# Reshaping a minibinder's interface with a thioredoxin domain

The starting design is a 70-residue, three-helix minibinder set against a thioredoxin domain-containing protein from Enterobacterales. All structures and effects on binding here are computed rather than measured, and may be mistaken.

Target sequence: MQDFNVLLEAASDYNEFVGSGAEEDRNALRHFEGLANEALPDDVISKLSQLPGSYSILVAAEMWCPDCHKNLPVIHAIAASAPAIRLGIITRDKAEAVFKAHFGVDKVKIPFAVVLDENATPLGQFIERPENATGKNGEVSERYKNGELLVDTAREVTSIFPGK

Starting design: NNYYDYYRRELDRLRERIEREGDRGRERELKREFLEFRRRFERDFRRSGDERQYERLRSRFNYYEYYYFD

This is the structural model for those sequences.
């Protein structure tokens, strides 16, 4: 199986990816960008500023995807908080074979974010939604849909990085 | 032209209905409605001059079919 380096080299940066979207999808994402820029707690920012080494976040995403509209701006804010973090974005189709094989998932649900160390070795992942976005029966909460759980996304993604 | 926005919004509504009703023994009916809606989309967009809007919606239809019914 091709390693994550090949996918990173093919990835778009955030502005290129967002710019490829339809106007309606760009507008939806920009709404959540505003919320995401205020979603990083001080302890998250402090941890990100003190990372021991260099990292990449590789995200399988699509601009039409409402979950990407909410969570991708948070992931971008995380990457923007630390020069040690590079963000790359690929489409779900390009990610499918590698992500299914490596993570053993039945389906690549987007956004699917993988944190990689400097050798492109996966350290962990964030898949689709923060854990508290869905209830016992799988129903997606109105709080999540309204962007009220972006801090939860920020904490889950940040927890993948080493350190305290 | 409202075709892209119409199908985008209707897909969102259909996704939410599938998530709300799919566990209640309605999956076969919901799949039939989804596929019928997809066929209408394909007819409406085949003569469209906007290939990018078509591909964006087609990608979304493909993902929802994959996610919920495959």
């Amino acid at each position: 199986m091709q390693d994550f380096n090949v996918l990173l080299e093919a990835a778009s940066d955030y502005n290129e990816f967002v710019g490829s979207g339809a106007e309606e999808d760009r507008n939806a994402l920009r709404h959540f960008e505003g919320l995401a820029n205020e979603a990083l707690p001080d302890d998250v920012i402090s941890k990100l500023s003190q990372l021991p080494g260099s990292y990449s976040i590789l995200v399988a995403a699509e601009m039409w995807c409402p979950d990407c509209h909410k969570n991708l701006p948070v992931i971008h804010a995380i990457a923007a908080s630390a020069p040690a973090i590079r963000l790359g974005i690929i489409t779900r189709d390009k990610a499918e074979a590698v992500f299914k094989a490596h993570f053993g998932v039945d389906k690549v649900k987007i956004p699917f974010a993988v944190v990689l160390d400097e050798n492109a070795t996966p350290l962990g992942q964030f898949i689709e939604r923060p854990e508290n976005a869905t209830g016992k029966n799988g129903e997606v909460s109105e709080r999540y849909k309204n962007g009220e759980l972006l801090v939860d996304t920020a904490r889950e993604v940040t927890s993948i990085f080493p350190g305290k | 032209n409202n075709y892209y926005d119409y199908y985008r919004r209707e897909l969102d509504r259909l996704r939410e209905r599938i998530e709300r009703e799919g566990d209640r023994g309605r999956e076969r009916e919901l799949k039939r409605e989804f596929l019928e809606f997809r066929r209408r989309f394909e007819r409406d967009f085949r003569r469209s001059g906007d290939e990018r809007q078509y591909e964006r919606l087609r990608s979304r239809f493909n993902y929802y079919e994959y996610y919920y019914f495959d």

The binder's first helix stretches from target E24 and D25 to target D67 and R129. Its third helix runs from target S20, across W64, to the target loop spanning K107 to I110. Each variant is built on the running best, initially this design, and compared with it. Replacements always refer to binder residues.

## Along the first and third helices

The first variant combines Y4F, Y66I and Y67E. The original tyrosines hydrogen-bond to target D25, the V108 backbone and E128, respectively. Together, the replacements are predicted to impair binding severely. No reliable pose emerges, perhaps because the hydroxyls behind those bonds are gone.

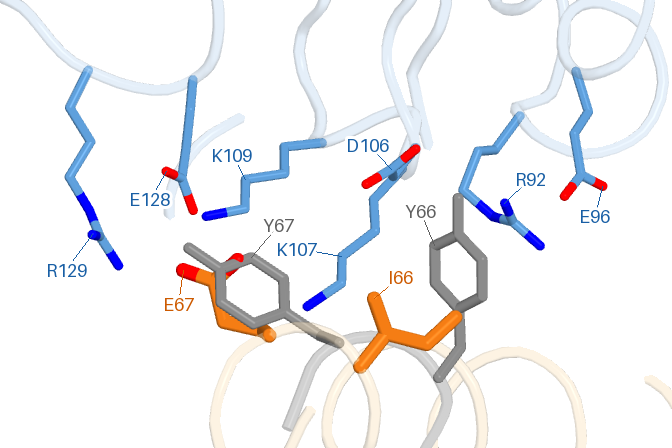
Y67E and Y66I near target R92, K107, K109 and E128, with old side chains gray, new ones orange and target residues blue. The close-ups each come from a single predicted structure, whose polar contacts are dashed; only those that persist from model to model count as bonds in the text.

Next come D12I, E19D and D70Q. Binder E19 forms a salt bridge with target R129, while D12 and D70 only graze target P66 and K107. Predicted binding falls sharply, and the binder cannot be placed with confidence. Aspartate may be too short to reach R129, though its effect is not isolated.

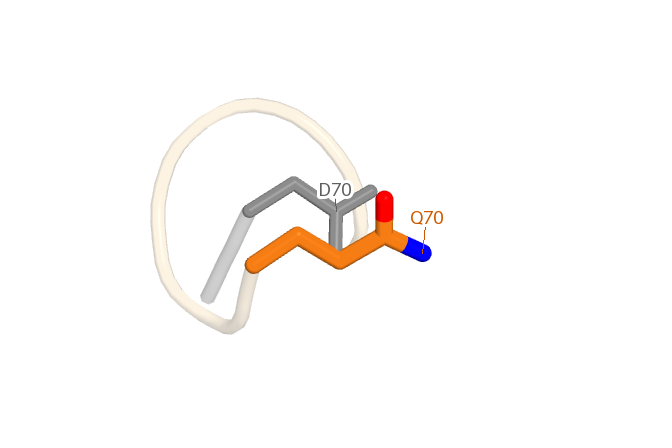
D70Q, with the variant laid onto the earlier design's pose.

S59K changes a serine that rests against target W64 and hydrogen-bonds to it. This is predicted to impair binding. Lysine keeps the packing but loses the hydrogen bond, suggesting that a small polar group suits this spot.

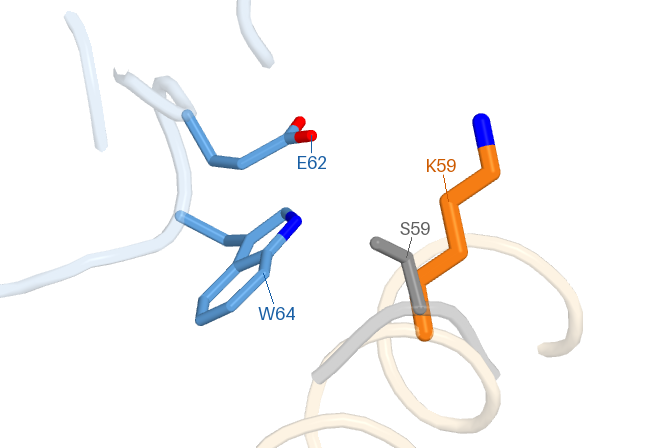
S59K beside target E62 and W64.

S59W alters the same serine, alongside R8Q at an arginine that touches target E24 and pairs with D25. Modelled binding is much weaker, with no dependable pose. Lost charge pairing or crowding at target W64 could be responsible.

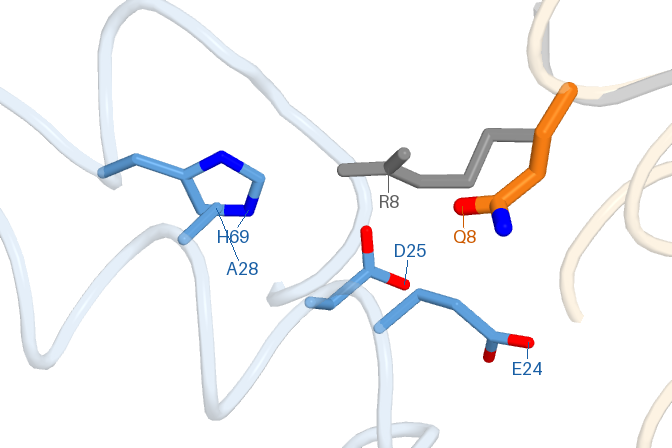
R8Q near target E24 and D25, with the variant laid onto the earlier pose.

Y4K and R8K change residues that bond to target D25, and D23R changes one that brushes target N137. The set is predicted to impair binding greatly, leaving the placement uncertain. Lysine is positive, but may not reproduce the hydrogen-bond geometry of tyrosine or arginine.

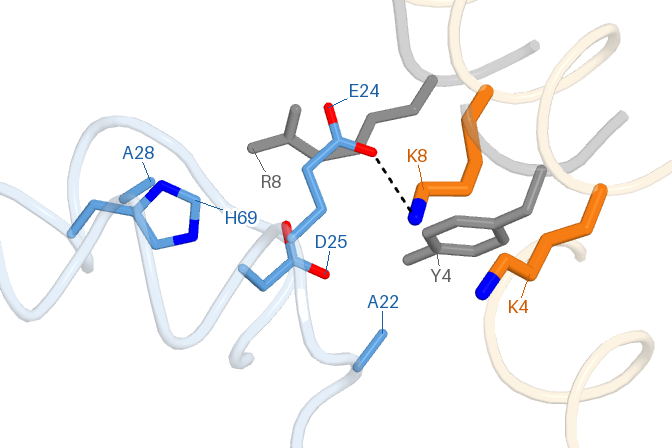
R8K and Y4K near target A22, E24 and D25.

## Around target G21, W64 and D67

R56H replaces an arginine that lies on target G21 and A22 and hydrogen-bonds to the S20 backbone. It is predicted to improve binding greatly and joins the running best. Histidine touches only G21, while binder Y4 and D5 gain packing on target D25 and E24. A compact ring may settle against this loop more easily than a long, charged chain.

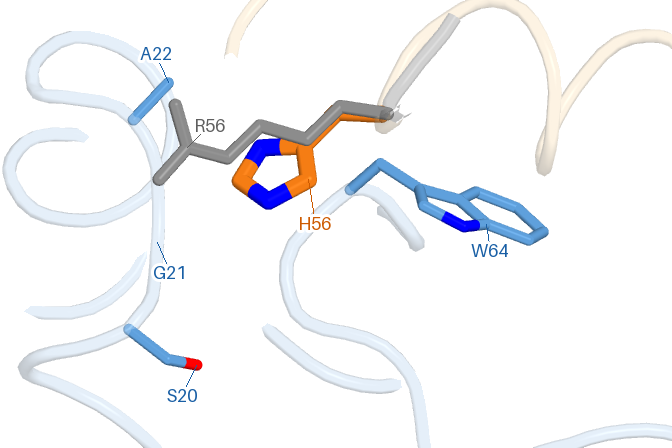
R56H beside target S20, G21, A22 and W64.

Binder R60 leans on target W64 and P66. With R60I, predicted binding drops steeply and no convincing pose remains. Isoleucine branches close to the backbone and may fit poorly beside the tryptophan.

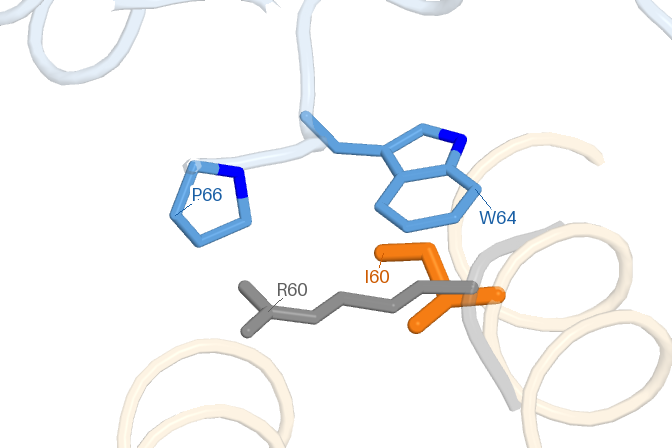
R60I next to target W64 and P66.

Another variant pairs R15Y with Y67R. Binder R15 makes salt bridges with target D67 and E128, and binder Y67 contacts target K107 and K109. The pair is predicted to impair binding heavily. In a changed pose, the new tyrosine has no stable partner and the new arginine lies near the similarly charged target R129. Either could contribute.

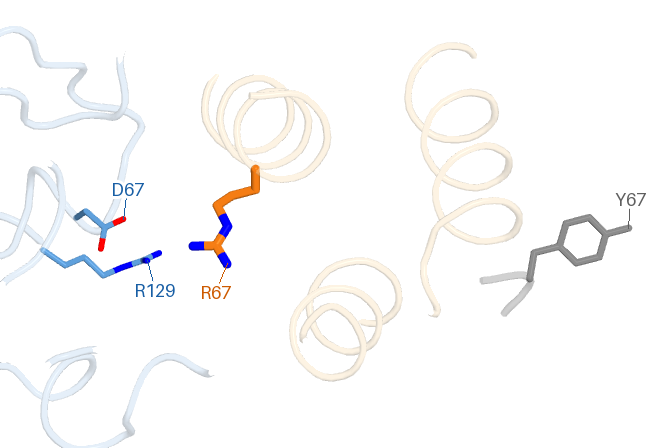
Y67R near target D67 and R129, with the old binder laid onto the new pose.

Y63M removes a ring that nestles among target W64, R92 and I110 and hydrogen-bonds to the I110 backbone. Computed binding suffers badly. Methionine touches target W64, C65 and I110 but loses R92 and that bond. Elsewhere, binder Q53 and Y67 gain hydrogen bonds while Y4 loses its contacts. The site probably favors tyrosine's combination of ring and hydroxyl.

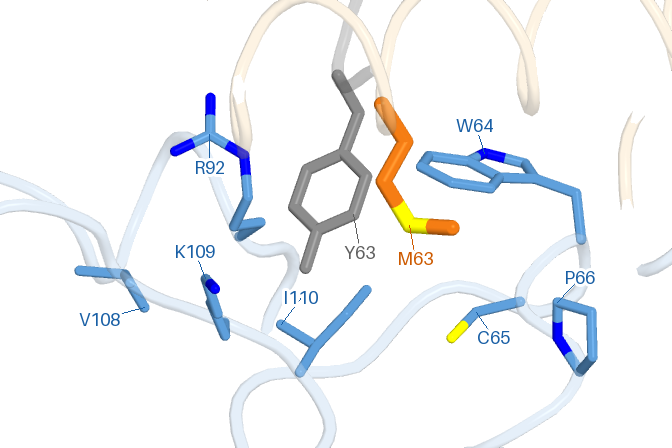
Y63M among target W64, C65, R92 and I110.

R15H and S59F together alter the arginine paired with target D67 and E128 and the serine on target W64. A large loss of binding is predicted, without a trustworthy pose. Mostly neutral histidine is probably a poor partner for those acids, and phenylalanine cannot supply serine's hydrogen bond.

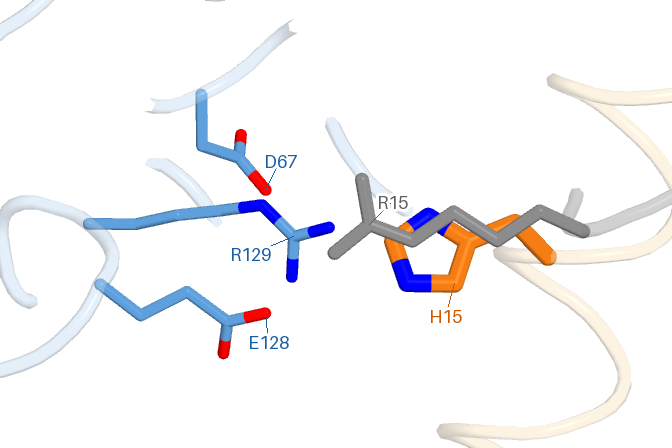
R15H near target D67, E128 and R129.

H56Y comes with Y67R. The histidine touches target G21, and the outgoing tyrosine contacts target K107 and K109. This variant is predicted to improve binding, so both replacements carry forward. Binder Y56 spreads over target G21, A22, D25, M63 and W64, hydrogen-bonding to D25 and the A22 and W64 backbones. Binder R67 pairs with target E128 despite positive neighbors. Binder R8 and Y66 also gain contacts as Y4 loses its own. The larger ring and the new salt bridge may both help.

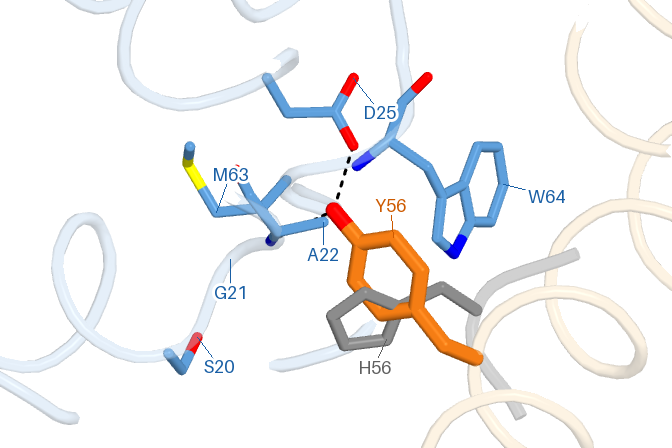
H56Y among target G21, A22, D25, M63 and W64.

R15Y now appears with F34L and R40E. Binder R15 rests on target P66 and pairs with target D67, whereas F34 and R40, on the binder's second helix, make no lasting target contact. Predicted binding is far poorer. The pose shifts, and none of the new residues engages the target steadily.

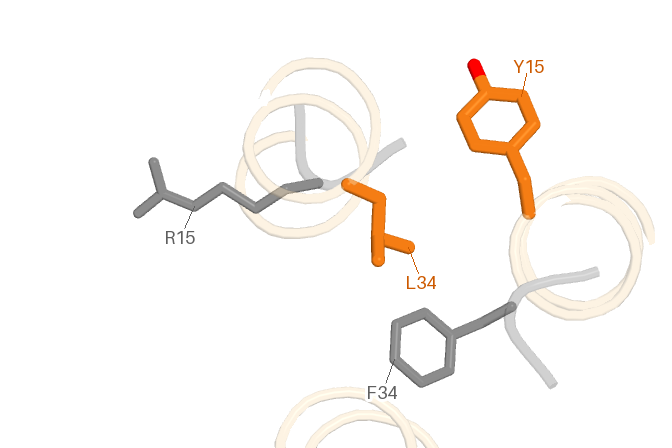
R15Y and F34L, with the old binder laid onto the new pose.

R15Y alone changes that same partner of target P66 and D67. It is predicted to impair binding strongly. Again the binder moves and the tyrosine finds no steady partner, suggesting that arginine's salt bridge helps set the pose.

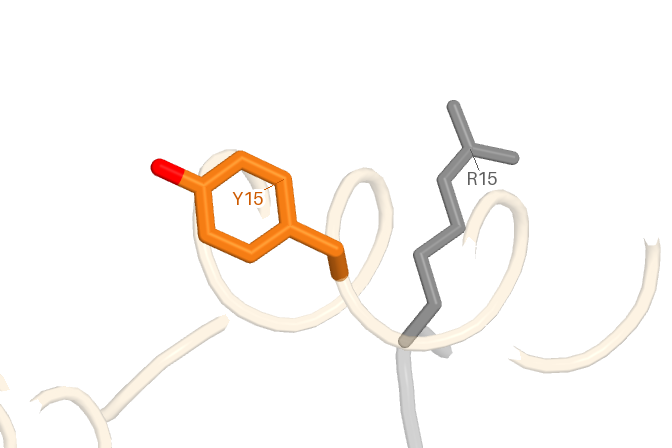
R15Y, with the old binder laid onto the new pose.

F37L, R52K and R60P are made together. Binder F37 has no stable target contact, R52 skims target S20, and R60 lies against target W64. Binding is predicted to improve, making this the running best. Proline stays against W64, while the leucine and lysine make no steady contact. Binder R8 gains bonds to target D25 and the W64 backbone, and binder E19 gains a backbone bond to target V140, although binder Y56 sheds some contacts. Proline might adjust the helix favorably, but no single replacement can take the credit.

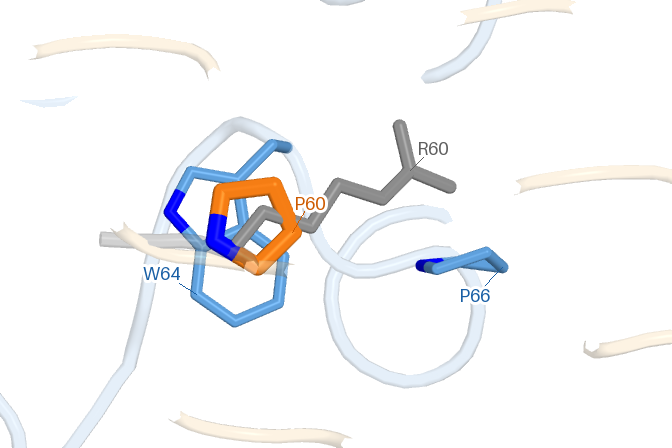
R60P beside target W64 and P66.

## The target's K107 and N137 loops and the wider interface

Y66Q replaces a tyrosine that lies against target R92 and K107 and hydrogen-bonds to them and to the V108 backbone. Predicted binding is essentially unchanged, so the running best keeps tyrosine. Glutamine bonds to target R92 and E96 and retains the backbone bond to K107, perhaps offsetting the lost packing.

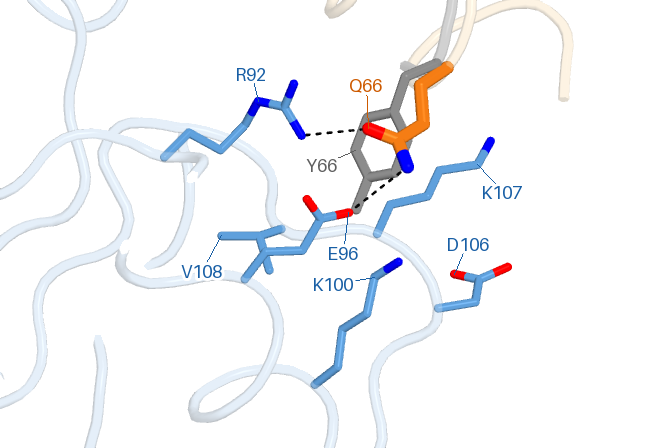
Y66Q near target R92, E96, K107 and V108.

Y4N, E19Q and P60L follow. Binder Y4 grazes target A22 and E24, binder E19 holds target R129 and V140, and the proline meets target W64. The combination is predicted to impair binding severely. Leucine still meets W64, but asparagine only brushes E24 and glutamine scarcely reaches R129. Binder R24 loses its salt bridge to target E139, and binder Y63 and Y64 lose some packing. Neutralizing E19 is one plausible cause.

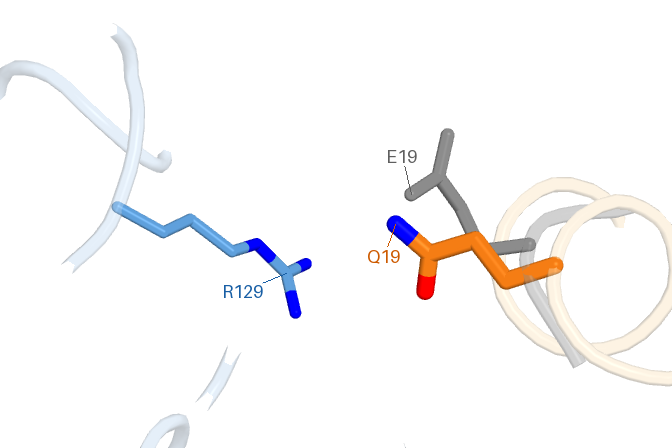
E19Q near target R129, with the old binder laid onto the new pose.

D23L and P60E change an aspartate whose backbone bonds to target N137 and the proline on target W64. Modelled binding deteriorates greatly. The binder sits differently, with neither new residue in steady contact. A negative charge beside the tryptophan may be unwelcome, though the loop replacement could also matter.

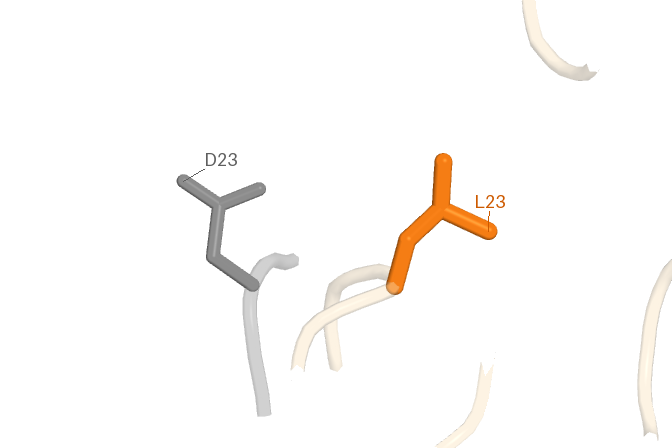
D23L, with the old binder laid onto the new pose.

In the R8A and R20I variant, the first arginine bonds to target E24, D25 and the W64 backbone, while the second sits near positive target K145. The prediction is much weaker binding. Neither replacement holds the target in the altered pose. Losing the R8 network probably outweighs any relief from repulsion.

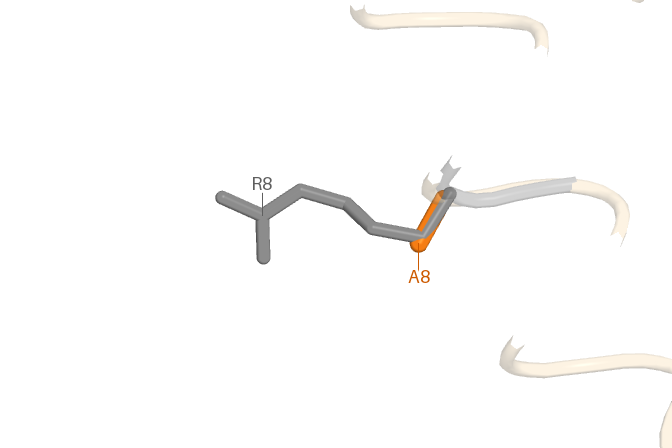
R8A, with the old binder laid onto the new pose.

R67K is paired with Y68K. Binder R67 contacts target K107 and K109 and pairs with E128, while binder Y68 lightly touches target K107 and R129. These replacements are predicted to impair binding substantially. In a new pose, binder K67 merely grazes K107 and K68 has no steady partner. Lysine may bridge to E128 less well, and extra positive charge may be repelled here.

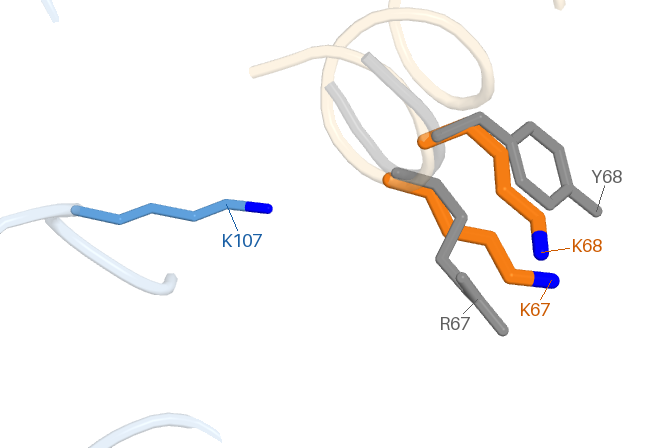
R67K and Y68K near target K107, with the old binder laid onto the new pose.

## The interface as a whole

The best design overall carries F37L, R52K, R56Y, R60P and Y67R, and is predicted to bind far better than the start.

Final design: NNYYDYYRRELDRLRERIEREGDRGRERELKREFLELRRRFERDFRRSGDEKQYEYLRSPFNYYEYRYFD

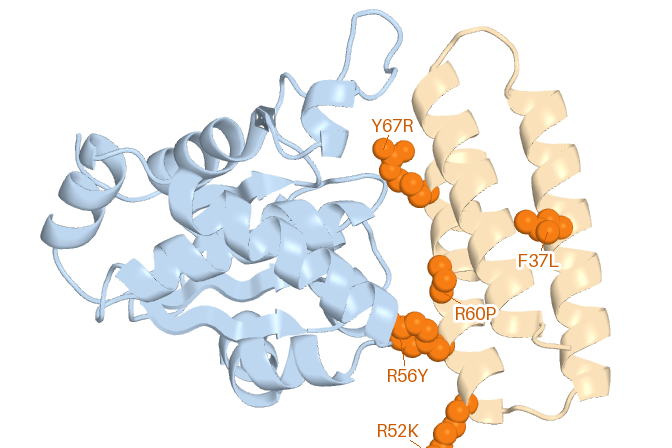
The final complex, with the target pale blue, the binder pale orange and side chains that differ from the start as orange spheres.

On the binder's first helix, the predictions favor long, complementary charges: R8 for target E24 and D25, R15 for target D67, and E19 for target R129. Of these, only R15 is tested alone.

On the third helix, they favor a ring at position 56 against target G21 and A22, a small hydrogen-bonding residue at 59 beside target W64, and tyrosine at 63 reaching the target's I110 backbone. Proline at 60 and arginine at 67 are supported only in combinations, while position 66 accepts tyrosine or glutamine.

The predictions argue against tyrosine at binder position 15, lysine at 59, isoleucine at 60 and methionine at 63. Less directly, they discourage bulky rings at 59 and shortening or neutralizing the first helix's salt-bridging side chains.